# Side-chain replacements in a minibinder against an Ohr subfamily peroxiredoxin

The binder covers a patch of an Ohr subfamily peroxiredoxin formed by two helices and their neighboring loops, where aromatic and aliphatic side chains lie among charged ones. The binder is a 71-residue miniprotein with two helices.

Target sequence: MTVPLTRTLYRTTAHAAGGRTGSVRTDDGRLDVRLAPPRKKVPGTTNPEQLFAAGFAACFTSALAEVAAEFGADASAARVACEVQLGTTDTPAGYGLAVALTVSLPGWRAADLQPLLHRADAVCPYAQAVRGNVPLTLLAVDGPAADDHA

Starting binder sequence: MEDLSPEEREELERERRERRRRGLLEKLEDAVPIFSALFARAKRNGESEESFKELLRRMERVIKRILKELQ

Structure prediction before any mutation:
């Protein structure tokens, strides 16, 4: 079941062209990248999996900061790693993705961070977009000691 | 698309209210372990009485917002 938007808060468009050695750019030019197959390791290029992982990490970082601030915590120093796997499946499509998010926050134990991550997962639009379709794991890890110098 | 009948419009509004209530209850369920973690962390760090009072004020604000949205 899909959940329709009740109000649009932001709209953006990306355009891709050129096949195997193509490009992707947004209307405003803020994203303008070249594509190549990952096996070729062509310098200065990216691929759909890297773009998805980067977008997901950025989205989750933003969701976590928002949730933390609501509850009076500062998660601006959080480190979010988003791993995206492209692989085969037993479905007729034959291919699929899996996502793993690993998060730390300096000065925080994983056990204290985990509830904030659980809430961030509930509000992150990328997490909602993959809900029920793409395997998603979410793991808090102990952060390094906080810097005592202000 | 065609205009919705009065009955169809009312059903859509009920579905919206139900989704909103579920989301707010999930937020309340999530808020409990978050505040528990924040208090435990504050205790371990030896934070001041004023820091604990601020955590309580934050809890009050979150709960009040949830109650307002449930109405």
């Amino acid at each position: 079941m899909t959940v329709p938007l009740t109000r649009t808060l932001y709209r953006t468009t990306a355009h891709a062209a050129g096949g195997r050695t193509g490009s992707v750019r947004t209307d405003d030019g803020r994203l303008d990248v070249r594509l190549a197959p990952p096996r070729k390791k062509v310098p200065g290029t990216t691929n759909p999996e890297q773009l998805f992982a980067a977008g997901f990490a950025a989205c989750f970082t933003s969701a976590l900061a928002e949730v933390a601030a609501e509850f009076g915590a500062d998660a601006s120093a959080a480190r979010v790693a988003c791993e995206v796997q492209l692989g085969t499946t037993d479905t007729p499509a034959g291919y699929g993705l899996a996502v793993a998010l690993t998060v730390s926050l300096p000065g925080w134990r994983a056990a204290d961070l985990q509830p904030l991550l659980h809430r961030a997962d509930a509000v992150c639009p990328y997490a909602q977009a993959v809900r029920g379709n793409v395997p998603l794991t979410l793991l808090a890890v102990d952060g390094p000691a906080a810097d005592d110098h202000a | 698309m065609e205009d919705l009948s009065p009955e169809e419009r009312e059903e859509l509004e009920r579905e919206r209210r139900e989704r909103r209530r579920r989301g707010l209850l999930e937020k309340l369920e999530d808020a409990v372990p978050i505040f528990s973690a924040l208090f435990a962390r504050a205790k371990r760090n030896g934070e001041s009485e004023e820091s604990f009072k601020e955590l309580l004020r934050r809890m009050e604000r979150v709960i009040k917002r949830i109650l307002k949205e449930l109405q």

All structures and outcomes here come from computation, and none from experiment. Each mutant is compared with the parent sequence, meaning the best design so far. Replacements are always in the binder.

## I to A at position 34, R to H at position 44, V to M at position 62

Problem: Would swapping the parent sequence for this mutant improve predicted binding?

Solution: No, it is a large setback. In the parent, I34 on the first helix nestles against target F71, P115, L116 and R119, while R44 forms a salt bridge with target D112. V62 on the second helix touches target F71. The mutant has no reliable pose. Alanine probably leaves a cavity, but no replacement can be singled out.

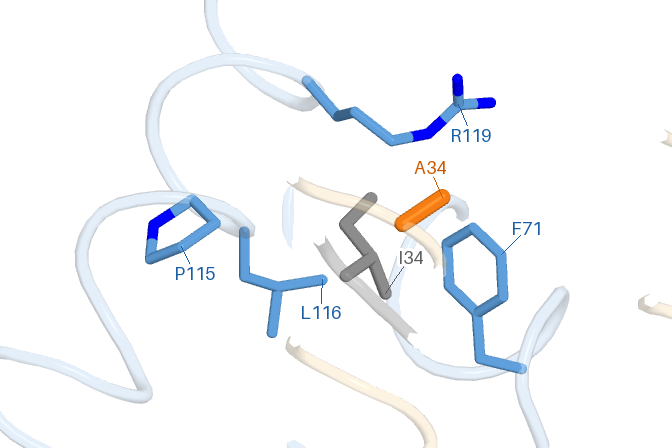
I to A at position 34 beside target F71, P115, L116 and R119, with the old side chain gray, the new one orange and target residues blue. The close-ups each come from a single predicted structure, whose polar contacts are dashed; some don't hold up in repeat predictions, and the text doesn't count them.

## I to V at position 34, L to S at position 38, R to Y at position 58

Problem: Are these replacements predicted to help or hurt?

Solution: They hurt badly. The parent's L38, on the first helix, rests against target F71 and W108, and R58, on the second, hydrogen-bonds to the backbone of target G72. No dependable complex emerges. Valine and serine together may strip too much nonpolar surface from the interface.

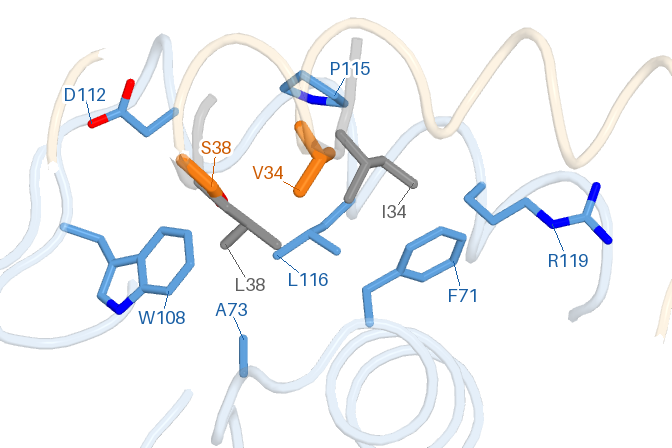
I to V at position 34 and L to S at position 38, laid onto the parent's pose near target F71, W108 and L116.

## R to Y at position 44

Problem: Is the computed result a gain, a loss or no change?

Solution: A loss. Tyrosine still touches target R109 and removes the pairing of like charges there, but gives up the salt bridge to target D112. Binder R65 also loses its bridge to target E70. The attractions apparently outweigh the repulsion.

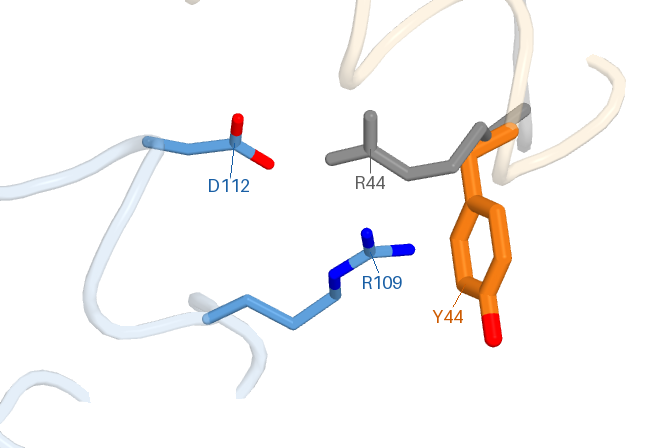
R to Y at position 44 beside target R109 and D112.

## L to Y at position 38

Problem: Would this mutant be preferred over the parent sequence for engaging the target?

Solution: No, the parent is predicted to bind far better. Leucine fits against target F71 and W108, whereas the mutant cannot be placed with confidence. A rigid ring with a hydroxyl is probably too large or too polar here.

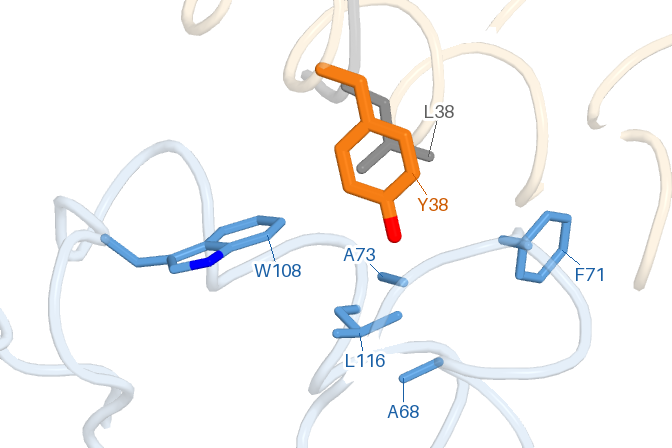
L to Y at position 38 near target F71, W108 and L116.

## I to W at position 34

Problem: Is this replacement deleterious to modelled binding?

Solution: Yes, severely. Isoleucine's snug seat among target F71, P115, L116 and R119 gives way to an uncertain pose. Tryptophan is also hydrophobic, so size and shape are the likely trouble.

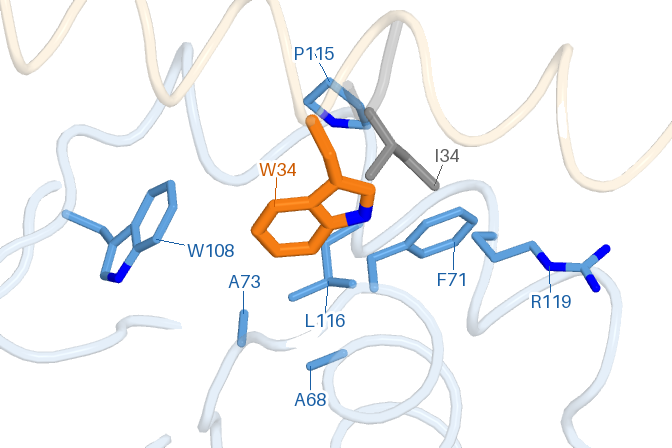
I to W at position 34 among target F71, P115, L116 and R119.

## P to V at position 33, I to V at position 34, A to K at position 37

Problem: Would adopting this mutant improve predicted binding?

Solution: No, it is a setback. Along the first helix, V33 keeps proline's contact with target P115, and K37 touches target D112, as alanine does, plus P115. The shorter V34 retains its nonpolar partners but no longer reaches target R119. That gap may contribute, though the effects are not separated.

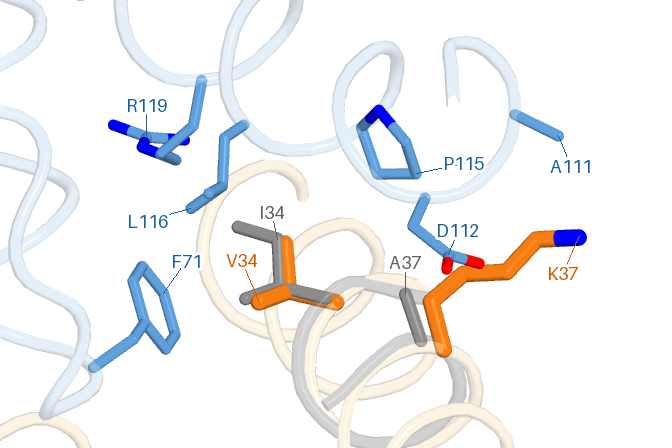
I to V at position 34 and A to K at position 37 near target F71, D112, P115 and R119.

## E to R at position 26, A to V at position 31, R to W at position 41

Problem: Do these first-helix replacements help or hurt in the model?

Solution: They hurt greatly. Position 26 only grazes target R119 either way, and V31 makes less contact with target F71 than alanine does. W41 still lies against target W108 but loses arginine's hydrogen bond to the backbone of target G107. The bridge from binder R65 to target E70 also disappears.

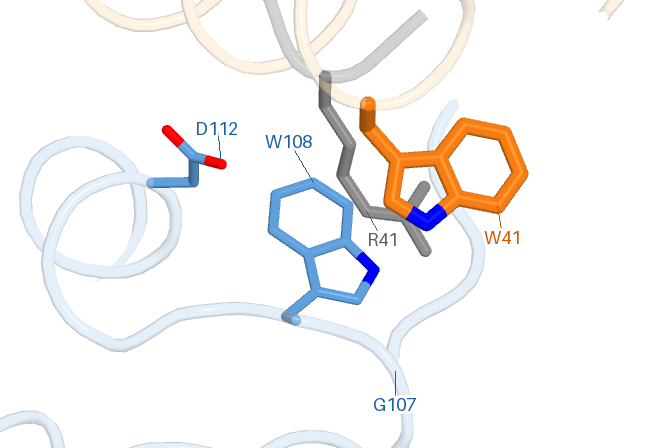
R to W at position 41, in the triple mutant, beside target G107, W108 and D112.

## R to W at position 41

Problem: Is a gain, a loss or no change expected from this replacement alone?

Solution: A large loss. With no trustworthy pose even here, tryptophan alone suffices to do the damage. Arginine's flexible stem can lie along target W108 while its tip bonds to target G107, a combination that a rigid ring probably cannot match.

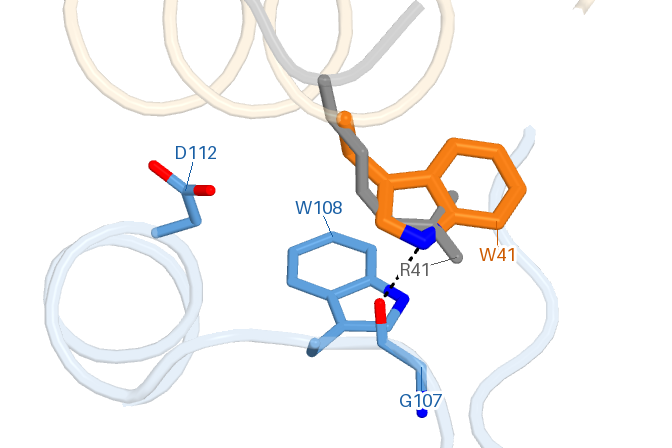
R to W at position 41, on its own, beside target G107, W108 and D112.

## V to T at position 62

Problem: Would this mutant be favored over the parent sequence?

Solution: No, the parent is predicted to bind better. Threonine keeps the contact with target F71 and adds a hydrogen bond to the backbone of target E70, but binder R65 loses its bridge to E70. The new bond may not repay the cost of burying a hydroxyl beside an aromatic ring.

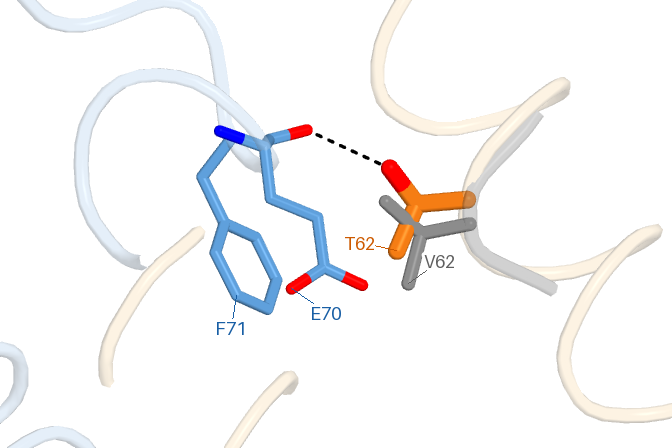
V to T at position 62 beside target E70 and F71.

## D to Y at position 30, R to E at position 41, R to E at position 58

Problem: Are these replacements deleterious to predicted binding?

Solution: Yes, strongly. The parent's D30, on the first helix, hydrogen-bonds to target H118 and forms a salt bridge with target R119. Both arginines bond to the target's backbone. The mutant has no settled pose, plausibly because tyrosine lacks the charge and glutamates cannot donate those hydrogen bonds.

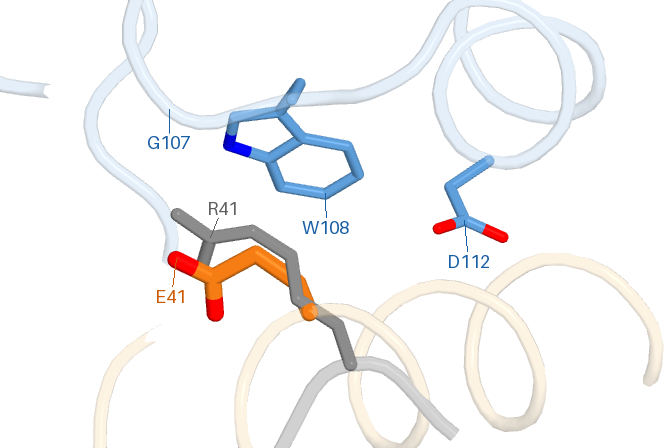
R to E at position 41 near target G107, W108 and D112.

## M to K at position 59

Problem: Would exchanging the parent sequence for this mutant improve modelled binding?

Solution: Yes, it is an improvement, and the mutant becomes the parent sequence. Neither side chain at this second-helix position steadily touches the target, although binder R19 now meets target V3. The effect may be indirect, and the contacts do not clearly explain it.

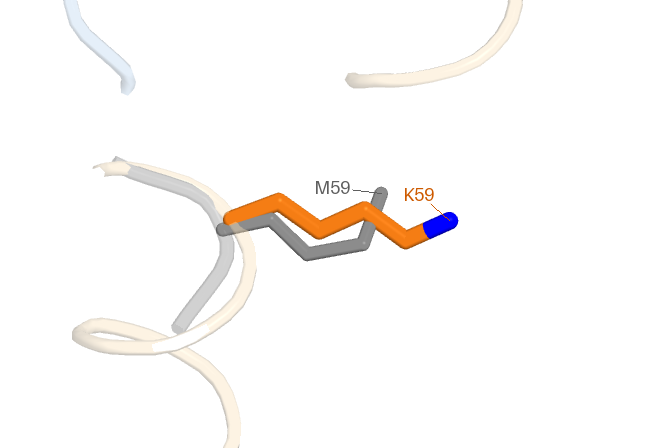
M to K at position 59, with no target residue close enough to draw.

## A to I at position 31, R to M at position 41, V to W at position 62

Problem: Are these replacements expected to help or hurt?

Solution: They hurt badly, leaving no convincing pose. A31 and V62 both touch target F71 in the parent, so enlarging them may crowd that ring. Methionine also cannot supply arginine's hydrogen bond to target G107. Their separate costs are unknown.

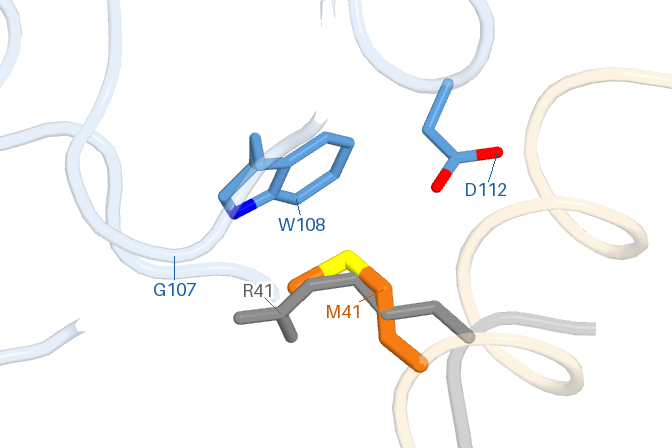
R to M at position 41 near target G107, W108 and D112.

## E to A at position 18, P to D at position 33, V to I at position 62

Problem: Does the model show a gain, a loss or no change?

Solution: A gain, and all three replacements join K59 in the parent sequence. I62 touches target E70 as well as F71, extending valine's reach. D33 keeps the contact with target P115, and removing proline may steady the first helix. Position 18, on that helix, has no lasting target contact before or after, and binder R19 leaves target V3. The credit belongs to the set.

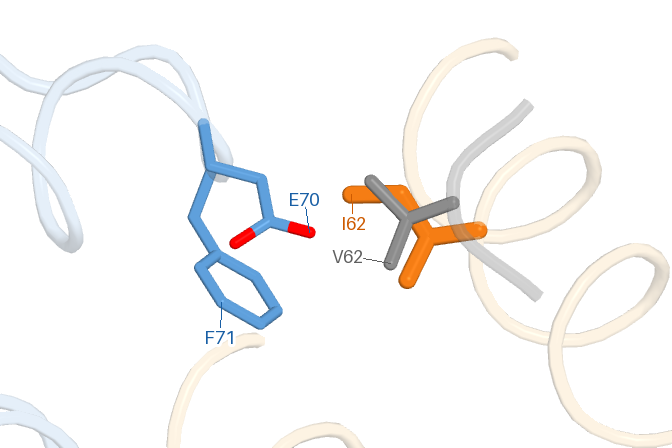
V to I at position 62 beside target E70 and F71.

## K to Y at position 27

Problem: Would this mutant be preferred over the parent sequence?

Solution: No, neither is predicted to bind better, so the parent stays. On the first helix, tyrosine trades lysine's salt bridge to target E70 for a hydrogen bond, keeps touching target R119 and adds packing against E70 and F71. Binder R65 gains a bridge to E70. These changes seem to balance.

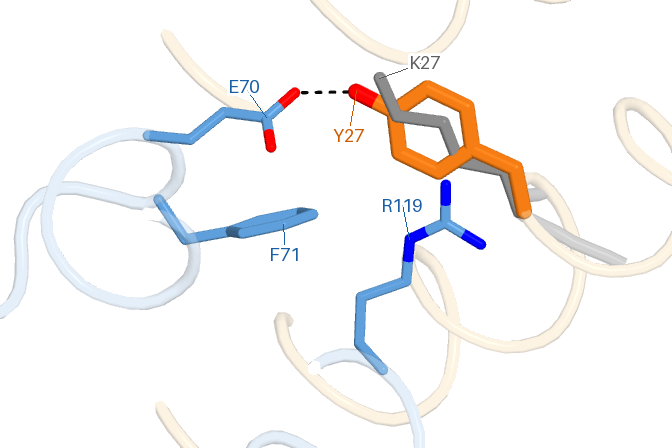
K to Y at position 27 beside target E70, F71 and R119.

## R to Y at position 58

Problem: Is this replacement deleterious to computed binding?

Solution: Yes. In the current parent, arginine lies against target F71 and G72. Tyrosine keeps both contacts and hydrogen-bonds to the backbone of target E70, but binder L38 loses F71 and binder I62 loses E70. The ring probably gains its contacts at its neighbors' expense.

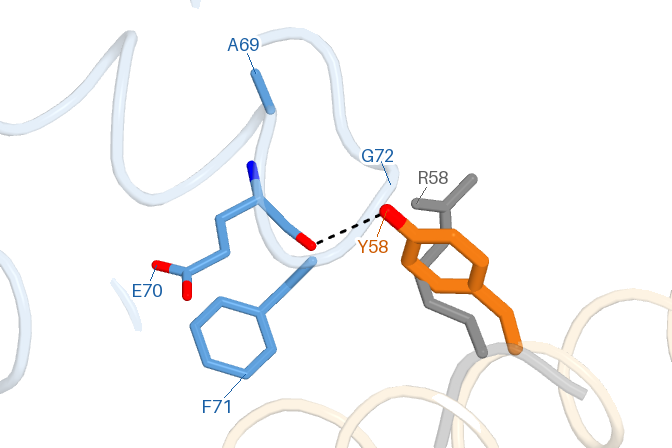
R to Y at position 58 beside target E70, F71 and G72.

## E to Q at position 26

Problem: Would switching to this mutant improve predicted binding?

Solution: No, it is a lateral change and is not kept. Glutamate only brushes target H118, R119 and A122, and glutamine brushes the first two. Binder K27 now sits near the like charge of target R119. Position 26 seems too peripheral for this neutralization to matter.

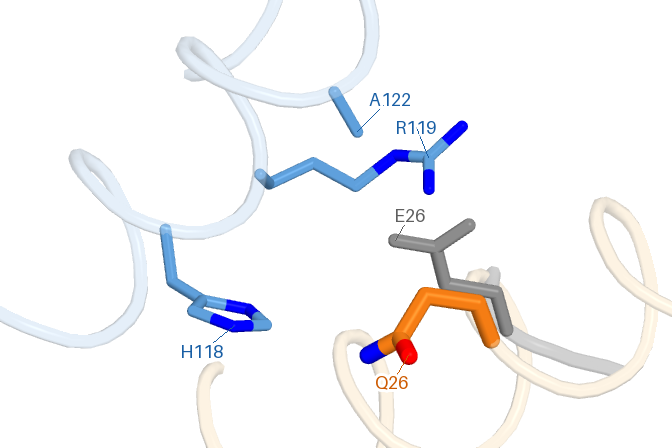
E to Q at position 26 near target H118, R119 and A122.

## I to F at position 34, R to Y at position 44, I to W at position 62

Problem: Do these replacements help or hurt modelled binding?

Solution: They hurt greatly, and the pose becomes unreliable. Rings replace both isoleucines that touch target F71, probably overfilling the space. Tyrosine at position 44, already unfavorable alone, cannot form the salt bridge to target D112.

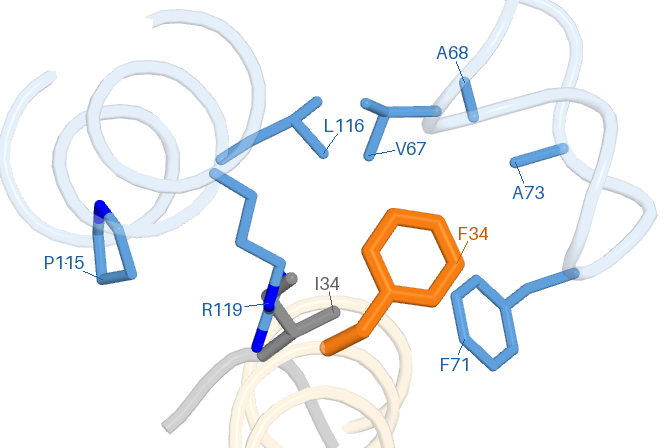
I to F at position 34 among target F71, P115, L116 and R119.

## The resulting binder

The best design carries E to A at position 18, P to D at position 33, M to K at position 59 and V to I at position 62. It is predicted to bind far better than the starting design, with a confidently modelled interface.

Final binder sequence: MEDLSPEEREELERERRARRRRGLLEKLEDAVDIFSALFARAKRNGESEESFKELLRRKERIIKRILKELQ

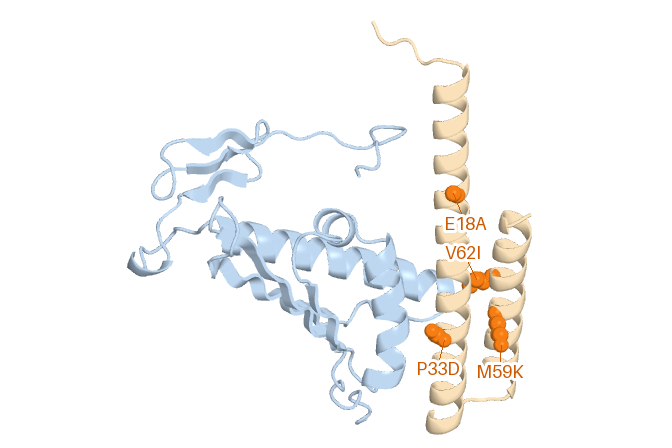
The final complex, with the target pale blue, the binder pale orange and side chains that differ from the start as orange spheres.

## What this target wants from a binder

The predictions favor a close aliphatic fit around target F71, supplied by binder A31, I34, L38 and I62 with help from aromatic F35. I34 also reaches target P115, L116 and R119, and L38 reaches target W108.

Around this center, they favor keeping binder R41 for target G107 and W108, R44 for target D112, and R58 against target F71 and G72. Binder D30 suits target H118 and R119, though it is never varied alone. Position 27 can engage target E70 with lysine or tyrosine, and lysine is preferred to methionine at position 59, away from the target.

The predictions disfavor tryptophan at positions 34 and 41, tyrosine at positions 38, 44 and 58, and threonine at position 62. Mutants that shrink I34 also fare worse, although always alongside other replacements. An added hydrogen bond is no guarantee of better predicted binding when existing contacts are lost with it.